Mutations in a minibinder against structural protein P5

The target is structural protein P5, and the chain shown may be a single domain of it. Its binding site combines several helices with loops that offer exposed backbone and hydrophobic side chains.

Target sequence: MDLRNKSKIRGLRNNNPGNLEKRTTPWQGKVPHTQNTDGRFEQFETIEYGLRALMINARTLIQRGKNTLEKLIYTWAPPSENNSKNYADYVAKQTNIPKTQILEARHLTPSFFITLAKAITAMENGEQSLNLIPHSSFEQAQKLMSTSLFTLEKKKE

Starting binder, 67 residues: MDFERMTLNQLARAFMEFFKAGQSDYFKRRMRKAFGKDDEFYVEGLNELEKQFAKAAAAGKLDDLFN

Modelled complex:
Amino acid sequence: MDLRNKSKIRGLRNNNPGNLEKRTTPWQGKVPHTQNTDGRFEQFETIEYGLRALMINARTLIQRGKNTLEKLIYTWAPPSENNSKNYADYVAKQTNIPKTQILEARHLTPSFFITLAKAITAMENGEQSLNLIPHSSFEQAQKLMSTSLFTLEKKKE
Amino acid sequence: MDFERMTLNQLARAFMEFFKAGQSDYFKRRMRKAFGKDDEFYVEGLNELEKQFAKAAAAGKLDDLFN
């Protein structure tokens, strides 16, 4: 589903509901920066590719030591720009995982990644944005993400 | 081996040791048993990781992946 010309909400018109910043990461379905009309954020060809990137970015942060919801969210939405406490409390409530719980394989399920992506989408774009993205888009993104659950990536310095 | 209590990094490191021993299929069977209805999610991830291991092994760099 392509929202690039169909939404006034920045994260949705970029097909990037996680508001991932422009980087050199070769995300699947990423619009090349020479064609990306946003000044700060990545743009994707479809919302499913943007949601996949959201889920993989979360997995990568967890793998690299941001391994509680609190650590994950404070990295995603630093307190210098966000109410990070409120954000982390909301995500913990939606996932039903205490925000200080160390995330183990038993927590990192298909439903966890879908729920996390919905919670981040709501916080980044407003709760009403979830009315514009069908549940099937979250399911498709999770299926696309599973092939990268354990994929090794170079550390960023 | 308590797969459910491992981190993603611990699982990947354990799988690499089983891969080096030629026991990838055994590890995947144990993973399926541990995760039940979600087993396909984790095994698909291991299948892709195994492709990366095979490529690294062919290049003589398998042990470098986690160092």
């Amino acid at each position: 589903m392509d929202l690039r010309n169909k939404s006034k909400i920045r994260g949705l018109r970029n097909n990037n509901p996680g508001n991932l910043e422009k980087r050199t990461t070769p995300w699947q379905g990423k619009v090349p920066h020479t064609q990306n009309t946003d000044g700060r954020f990545e743009q994707f060809e479809t919302i499913e590719y943007g949601l996949r990137a959201l889920m993989i970015n979360a997995r990568t942060l967890i793998q690299r030591g941001k391994n509680t919801l609190e650590k994950l969210i404070y990295t995603w939405a630093p307190p210098s720009e966000n109410n990070s406490k409120n954000y982390a409390d909301y995500v913990a409530k939606q996932t039903n995982i205490p925000k200080t719980q160390i995330l183990e394989a038993r927590h990192l399920t298909p439903s966890f990644f879908i729920t996390l992506a919905k919670a981040i989408t709501a916080m980044e774009n407003g709760e009403q944005s979830l009315n514009l993205i069908p549940h099937s888009s979250f399911e498709q993104a999770q299926k696309l993400m599973s092939t990268s659950l354990f994929t090794l990536e170079k550390k960023k310095e | 081996m308590d797969f459910e209590r491992m981190t993603l990094n611990q699982l990947a490191r354990a799988f690499m040791e089983f891969f080096k021993a030629g026991q990838s299929d055994y590890f995947k069977r144990r993973m399926r048993k541990a995760f039940g209805k979600d087993d396909e999610f984790y095994v698909e991830g291991l299948n892709e990781l195994e492709k990366q291991f095979a490529k690294a092994a062919a290049a003589g760099k398998l042990d470098d992946l986690f160092n």

All structures and binding effects here are computed, and would need experiments to confirm them.

The binder's opening loop pairs with the backbone of target Ala105 and Arg106, while its third helix reaches from target Pro110 to Phe150 and Leu152. Each design makes one mutation in the reference, meaning the best binder so far, initially the starting sequence.

1. Leucine 49 to valine alters a third-helix residue that rests on target Phe150 and Leu152. This mutation in the binding region is predicted to disfavor binding. Val49 keeps both partners, but its shorter side chain may fit them less snugly, and valine suits helices less well. Leu49 stays.

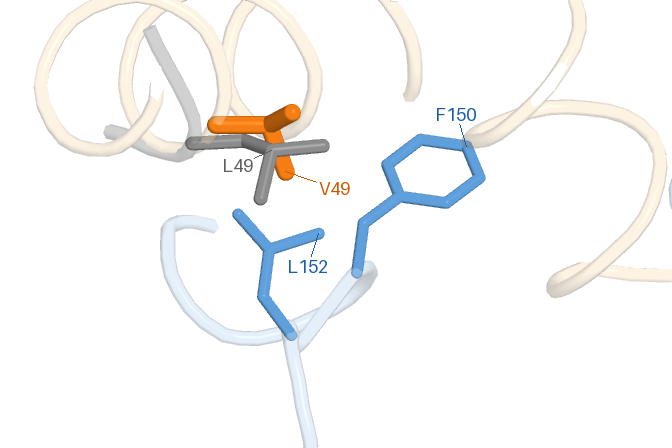
Leucine 49 to valine beside target Phe150 and Leu152, with the old side chain gray, the new one orange and target residues blue. Throughout, dashed lines are the polar contacts of just the one model drawn; the discussion ignores those that don't recur across predictions.

2. Leucine 11 to isoleucine reshapes a first-helix contact with target Phe150. Predicted engagement of the target intensifies, and this design becomes the reference. Ile11 still meets Phe150, and binder Glu4 gains contact with target Arg106. Moving the branch point may improve the hydrophobic fit.

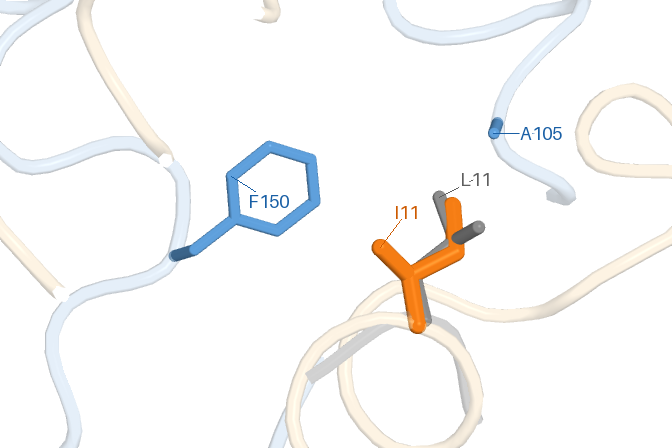
Leucine 11 to isoleucine, with target Ala105 and Phe150.

3. Asparagine 9 to tyrosine replaces a first-helix residue that lies against target Gln63 and hydrogen-bonds to its side chain and backbone. The prediction is a probably neutral change, so Asn9 stays. Tyr9 only grazes Gln63, suggesting that those bonds add little net benefit.

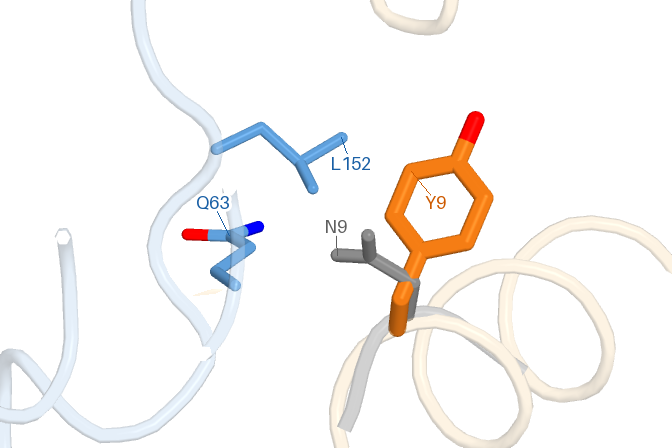
Asparagine 9 to tyrosine, with target Gln63 and Leu152.

4. Glutamate 48 to glutamine removes a third-helix charge resting against target Thr147. The variant brings no predicted gain or loss and is set aside. Gln48 keeps the contact, which seems not to depend on charge.

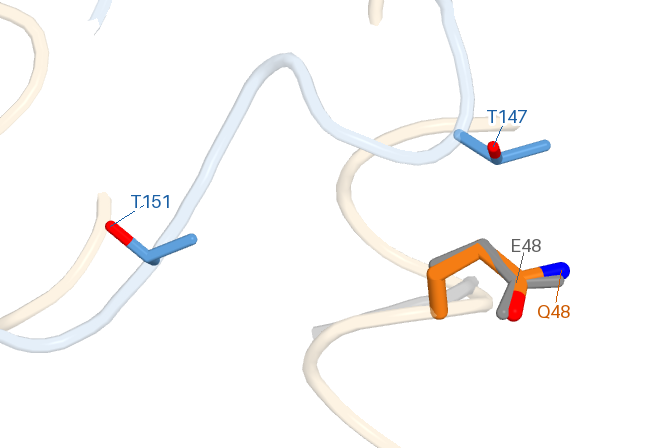
Glutamate 48 to glutamine, with target Thr147 and Thr151.

5. Glutamate 44 to glutamine, one turn earlier, changes a hydrogen-bond partner of target Ser146. The model expects binding to hold, and Glu44 stays. Gln44 also bonds to Ser146, whose hydroxyl can presumably use an amide or a carboxylate.

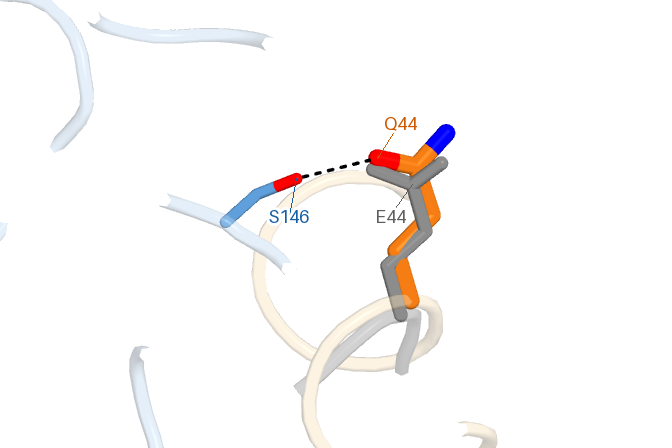
Glutamate 44 to glutamine, with target Ser146.

6. Leucine 8 to proline changes a first-helix residue nestled among target Arg59, Leu108, Leu149 and Phe150. The mutation is predicted to disfavor binding strongly and is dropped. No reliable bound arrangement emerges. Proline probably both underfills this largely hydrophobic patch and constrains the backbone.

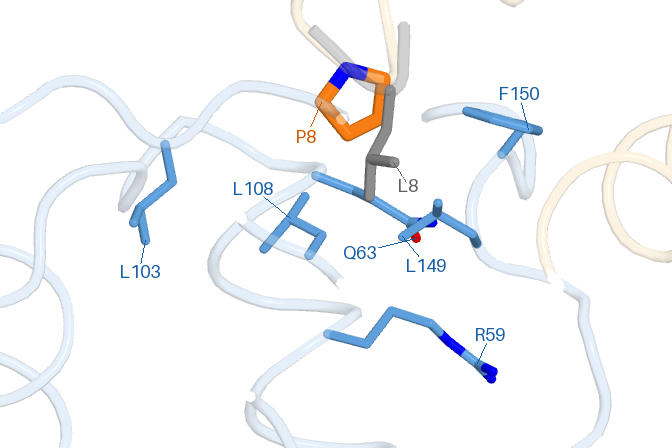
Leucine 8 to proline, with target Arg59, Leu108, Leu149 and Phe150.

7. Arginine 5 to serine shortens an opening-loop residue that lies against target Arg106 despite their shared positive charge. Modelled engagement wanes, so Arg5 stays. Ser5 merely brushes target Glu104, suggesting that the long side chain's packing outweighs any repulsion.

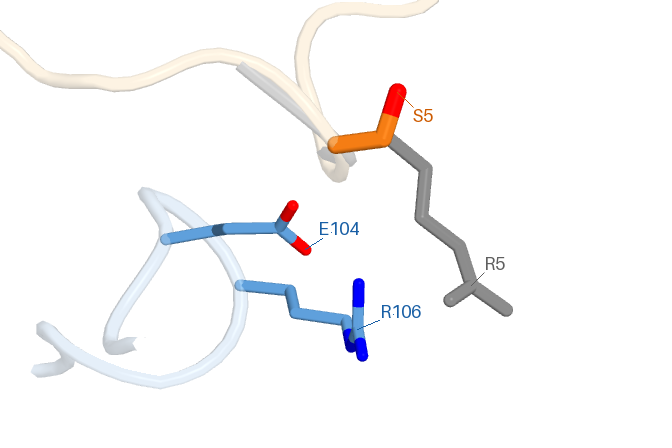
Arginine 5 to serine, with target Glu104 and Arg106.

8. Phenylalanine 41 to arginine replaces a third-helix ring surrounded by target Thr109, Pro110, Phe113, Gln142, Met145, Ser146 and Leu149. This variant is one to drop, with far weaker predicted binding. It cannot be placed with confidence, probably because burying a charge in this mostly nonpolar pocket is costly.

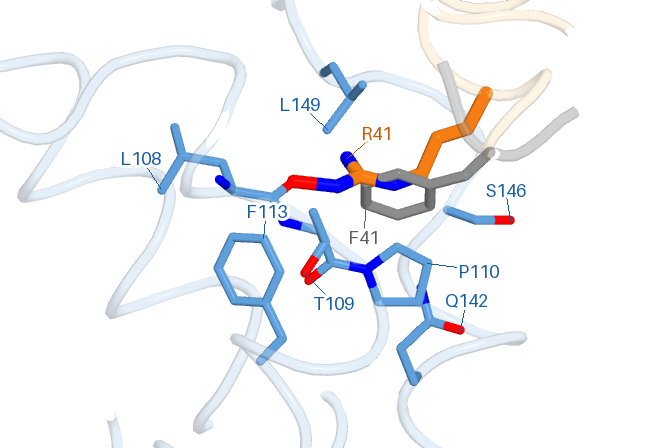
Phenylalanine 41 to arginine, with target Pro110, Phe113 and Leu149.

9. Leucine 8 to asparagine puts a similarly sized polar group where leucine meets target Arg59, Leu108, Leu149 and Phe150. The model expects binding to fall sharply, and Leu8 stays. No convincing complex forms, perhaps because the amide would shed water without finding enough polar partners.

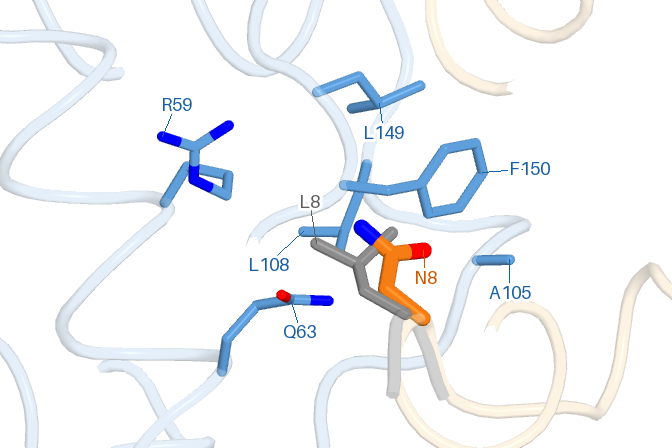
Leucine 8 to asparagine, with target Arg59, Leu108, Leu149 and Phe150.

10. Phenylalanine 35 to methionine exchanges a second-helix ring that sits on target Ala105. The mutation is predicted to favor binding strongly, and it joins Ile11 in the reference. Met35 keeps the contact, while binder Tyr42 now also leans on Ala105 and binder Asp38 reaches target Thr109. The binder loses packing from Glu4 to target Arg106 and from Asn9 to target Gln63, plus Glu44's hydrogen bond to target Ser146. Flexible methionine may let nearby residues settle closer around the small alanine.

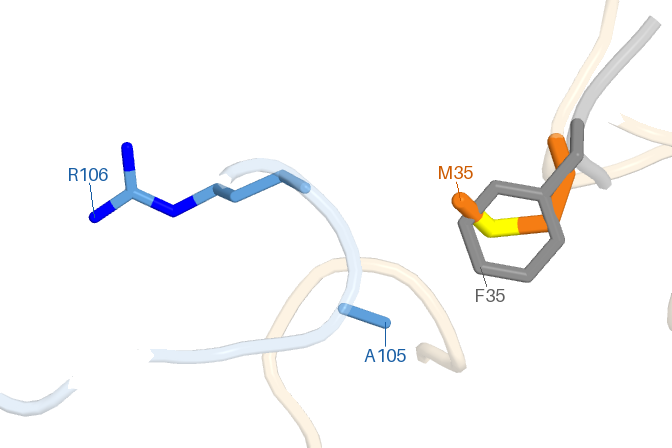
Phenylalanine 35 to methionine, with target Ala105 and Arg106.

11. Tyrosine 26 to glutamate changes a second-helix residue that makes no lasting contact with the target. Predicted engagement wanes, so Tyr26 stays. Glu26 makes no lasting contact either, leaving the result unexplained by the interface; an effect on the binder's fold is possible.

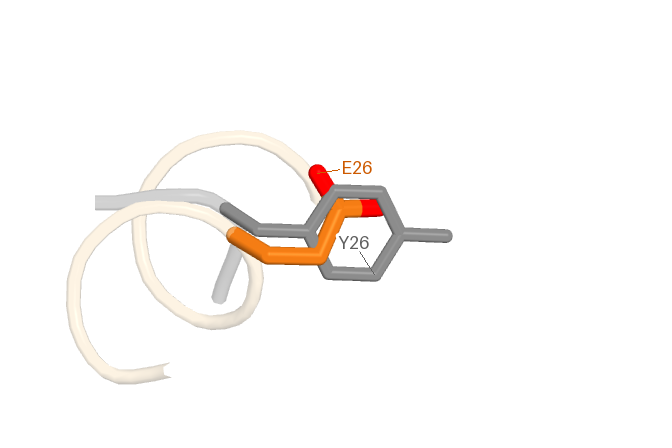
Tyrosine 26 to glutamate, with no target residue near enough to draw.

12. Methionine 6 to isoleucine alters a loop residue whose backbone hydrogen-bonds to that of target Ala105. By prediction, this is probably a much worse binder, and Met6 stays. Its placement becomes uncertain. A backbone contact alone does not explain this, though isoleucine's branching near the main chain might distort the loop.

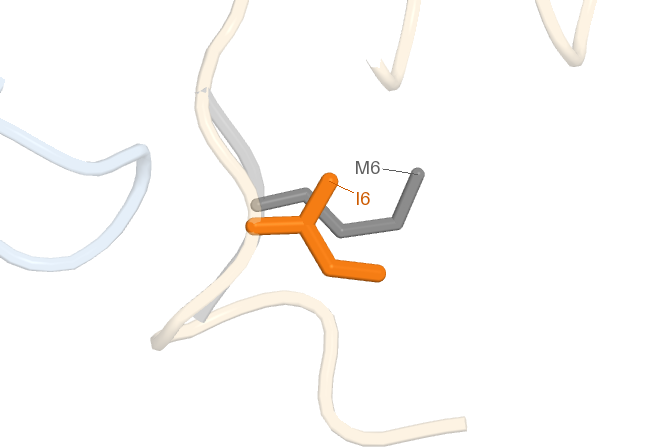
Methionine 6 to isoleucine laid onto the reference pose, with no target residue near enough to draw.

13. Leucine 8 to arginine adds length and charge at a position that now touches target Leu108, Leu149 and Phe150. The variant is dropped, as it is predicted to bind far worse. It finds no dependable docking position, consistent with this patch needing a nonpolar side chain of leucine's shape.

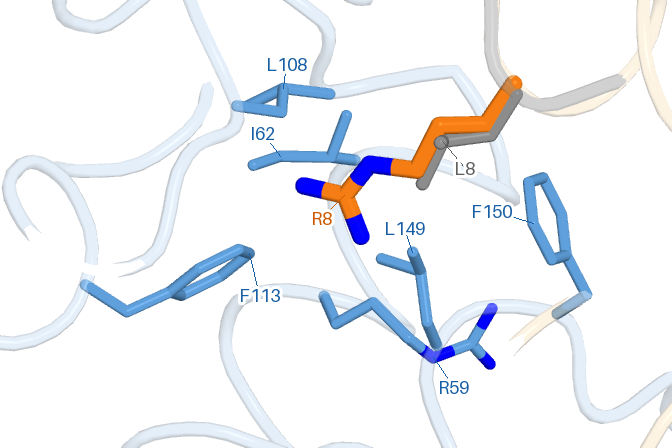
Leucine 8 to arginine laid onto the reference pose, with target Arg59, Leu108, Leu149 and Phe150.

14. Arginine 5 to serine is now made in the Met35 reference, where Arg5 contacts both target Glu104 and Arg106. The model expects binding to fall steeply, so Arg5 stays. Ser5 hardly reaches either partner. Binder Glu4 trades its backbone pairing with Arg106 for a different hydrogen bond, Asn9 loses its bond to target Gln63, and Met35 leaves target Ala105. Arginine may therefore help seat the surrounding interface.

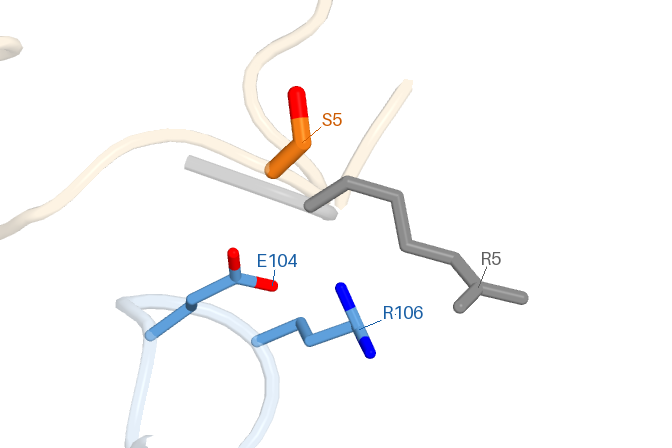
Arginine 5 to serine, with target Glu104 and Arg106.

15. Leucine 8 to asparagine, also in the Met35 reference, replaces the side chain touching target Leu108, Leu149 and Phe150. The mutation strongly disfavors predicted binding and is discarded. Again no trustworthy complex emerges, suggesting that Met35 cannot make up for this hydrophobic anchor.

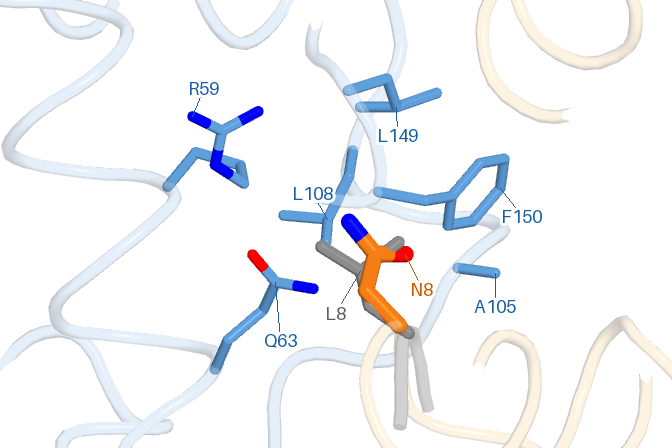
Leucine 8 to asparagine, with target Leu108, Leu149 and Phe150.

16. Arginine 5 to asparagine puts a short amide where arginine spans target Glu104 and Arg106. Computed engagement wanes sharply, and the reference stands. Asn5 hydrogen-bonds to Arg106, but binder Met35, Asp38 and Tyr42 lose their packing with target Ala105, Thr109 and Phe150, respectively. The new bond apparently cannot replace arginine's reach.

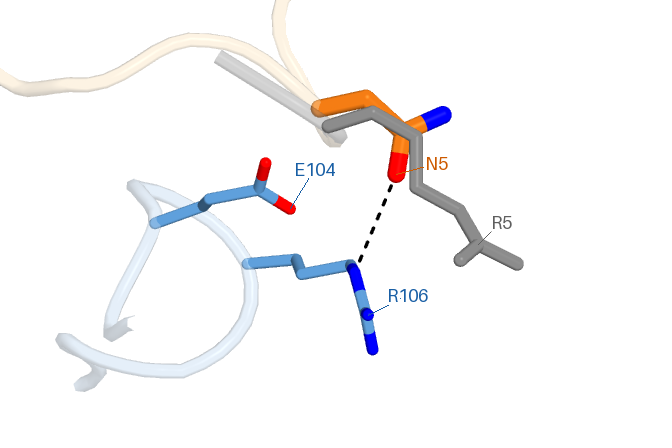
Arginine 5 to asparagine, with target Glu104 and Arg106.

17. Arginine 5 to glutamate reverses the charge lying against target Glu104 and Arg106. The prediction points to a much worse binder, so Arg5 stays. Glu5 only skims both residues, binder Glu4 loses its backbone pairing with Arg106, and Met35 leaves target Ala105. Lost packing, perhaps with repulsion from Glu104, seems to outweigh any attraction to Arg106.

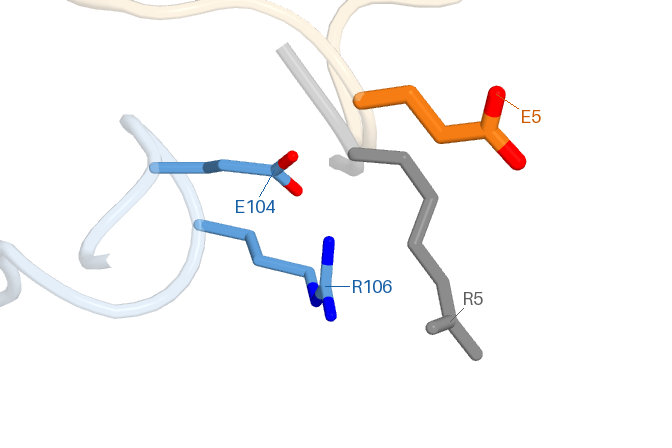
Arginine 5 to glutamate, with target Glu104 and Arg106.

18. Threonine 7 to methionine enlarges the residue just before the first helix, which lightly brushes target Ile102 and Leu103. This variant is one to drop, with far poorer expected binding. No reliable complex is found. Such faint contacts do not explain the loss, but threonine may cap the helix, a role methionine's side chain cannot fill.

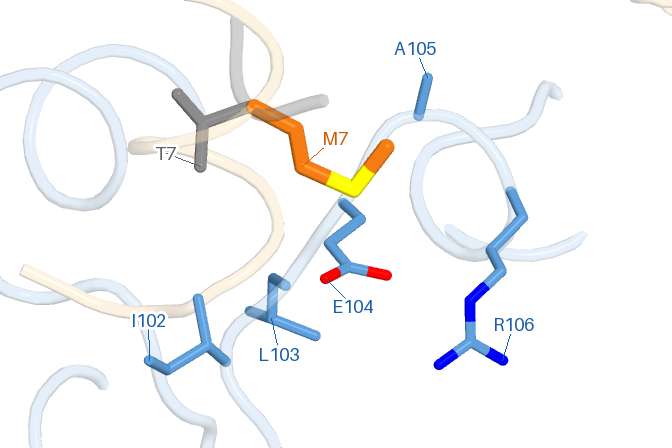
Threonine 7 to methionine laid onto the reference pose, with target Ile102 through Arg106.

The best overall is design 10, which carries leucine 11 to isoleucine and phenylalanine 35 to methionine. It is predicted to bind far better than the start, and its interface is modelled with confidence.

Final sequence: MDFERMTLNQIARAFMEFFKAGQSDYFKRRMRKAMGKDDEFYVEGLNELEKQFAKAAAAGKLDDLFN

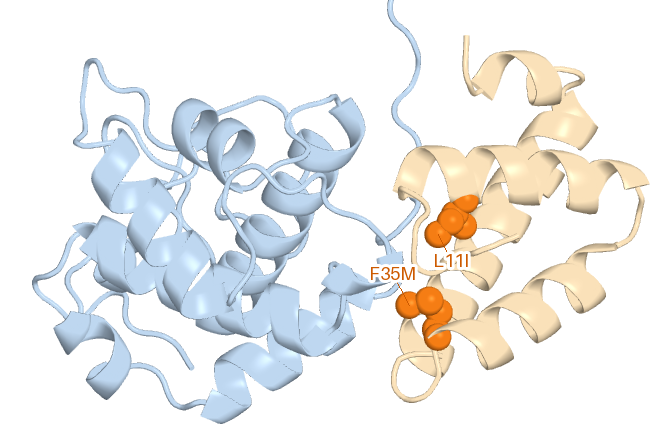
The final complex, with the target pale blue, the binder pale orange and side chains that differ from the start as orange spheres.

The predictions favor hydrophobic anchors on the binder: Leu8 against target Leu108, Leu149 and Phe150, and Phe41 in the pocket around target Pro110 and Phe113. Nearby, shape matters, with isoleucine preferred to leucine at binder position 11, methionine to phenylalanine at 35, and leucine to valine at 49. Binder Tyr42, never varied, hydrogen-bonds to the backbone of target Ala105 and Leu108.

They also favor keeping the binder's long Arg5, along with Met6 and Thr7, in the loop that pairs with target Ala105 and Arg106. Binder positions 9, 44 and 48 each tolerate the one replacement tried. The changes they argue against are proline, polarity or charge at 8, positive charge at 41, shorter side chains at 5, and glutamate in place of Tyr26, even though that residue lies outside the interface.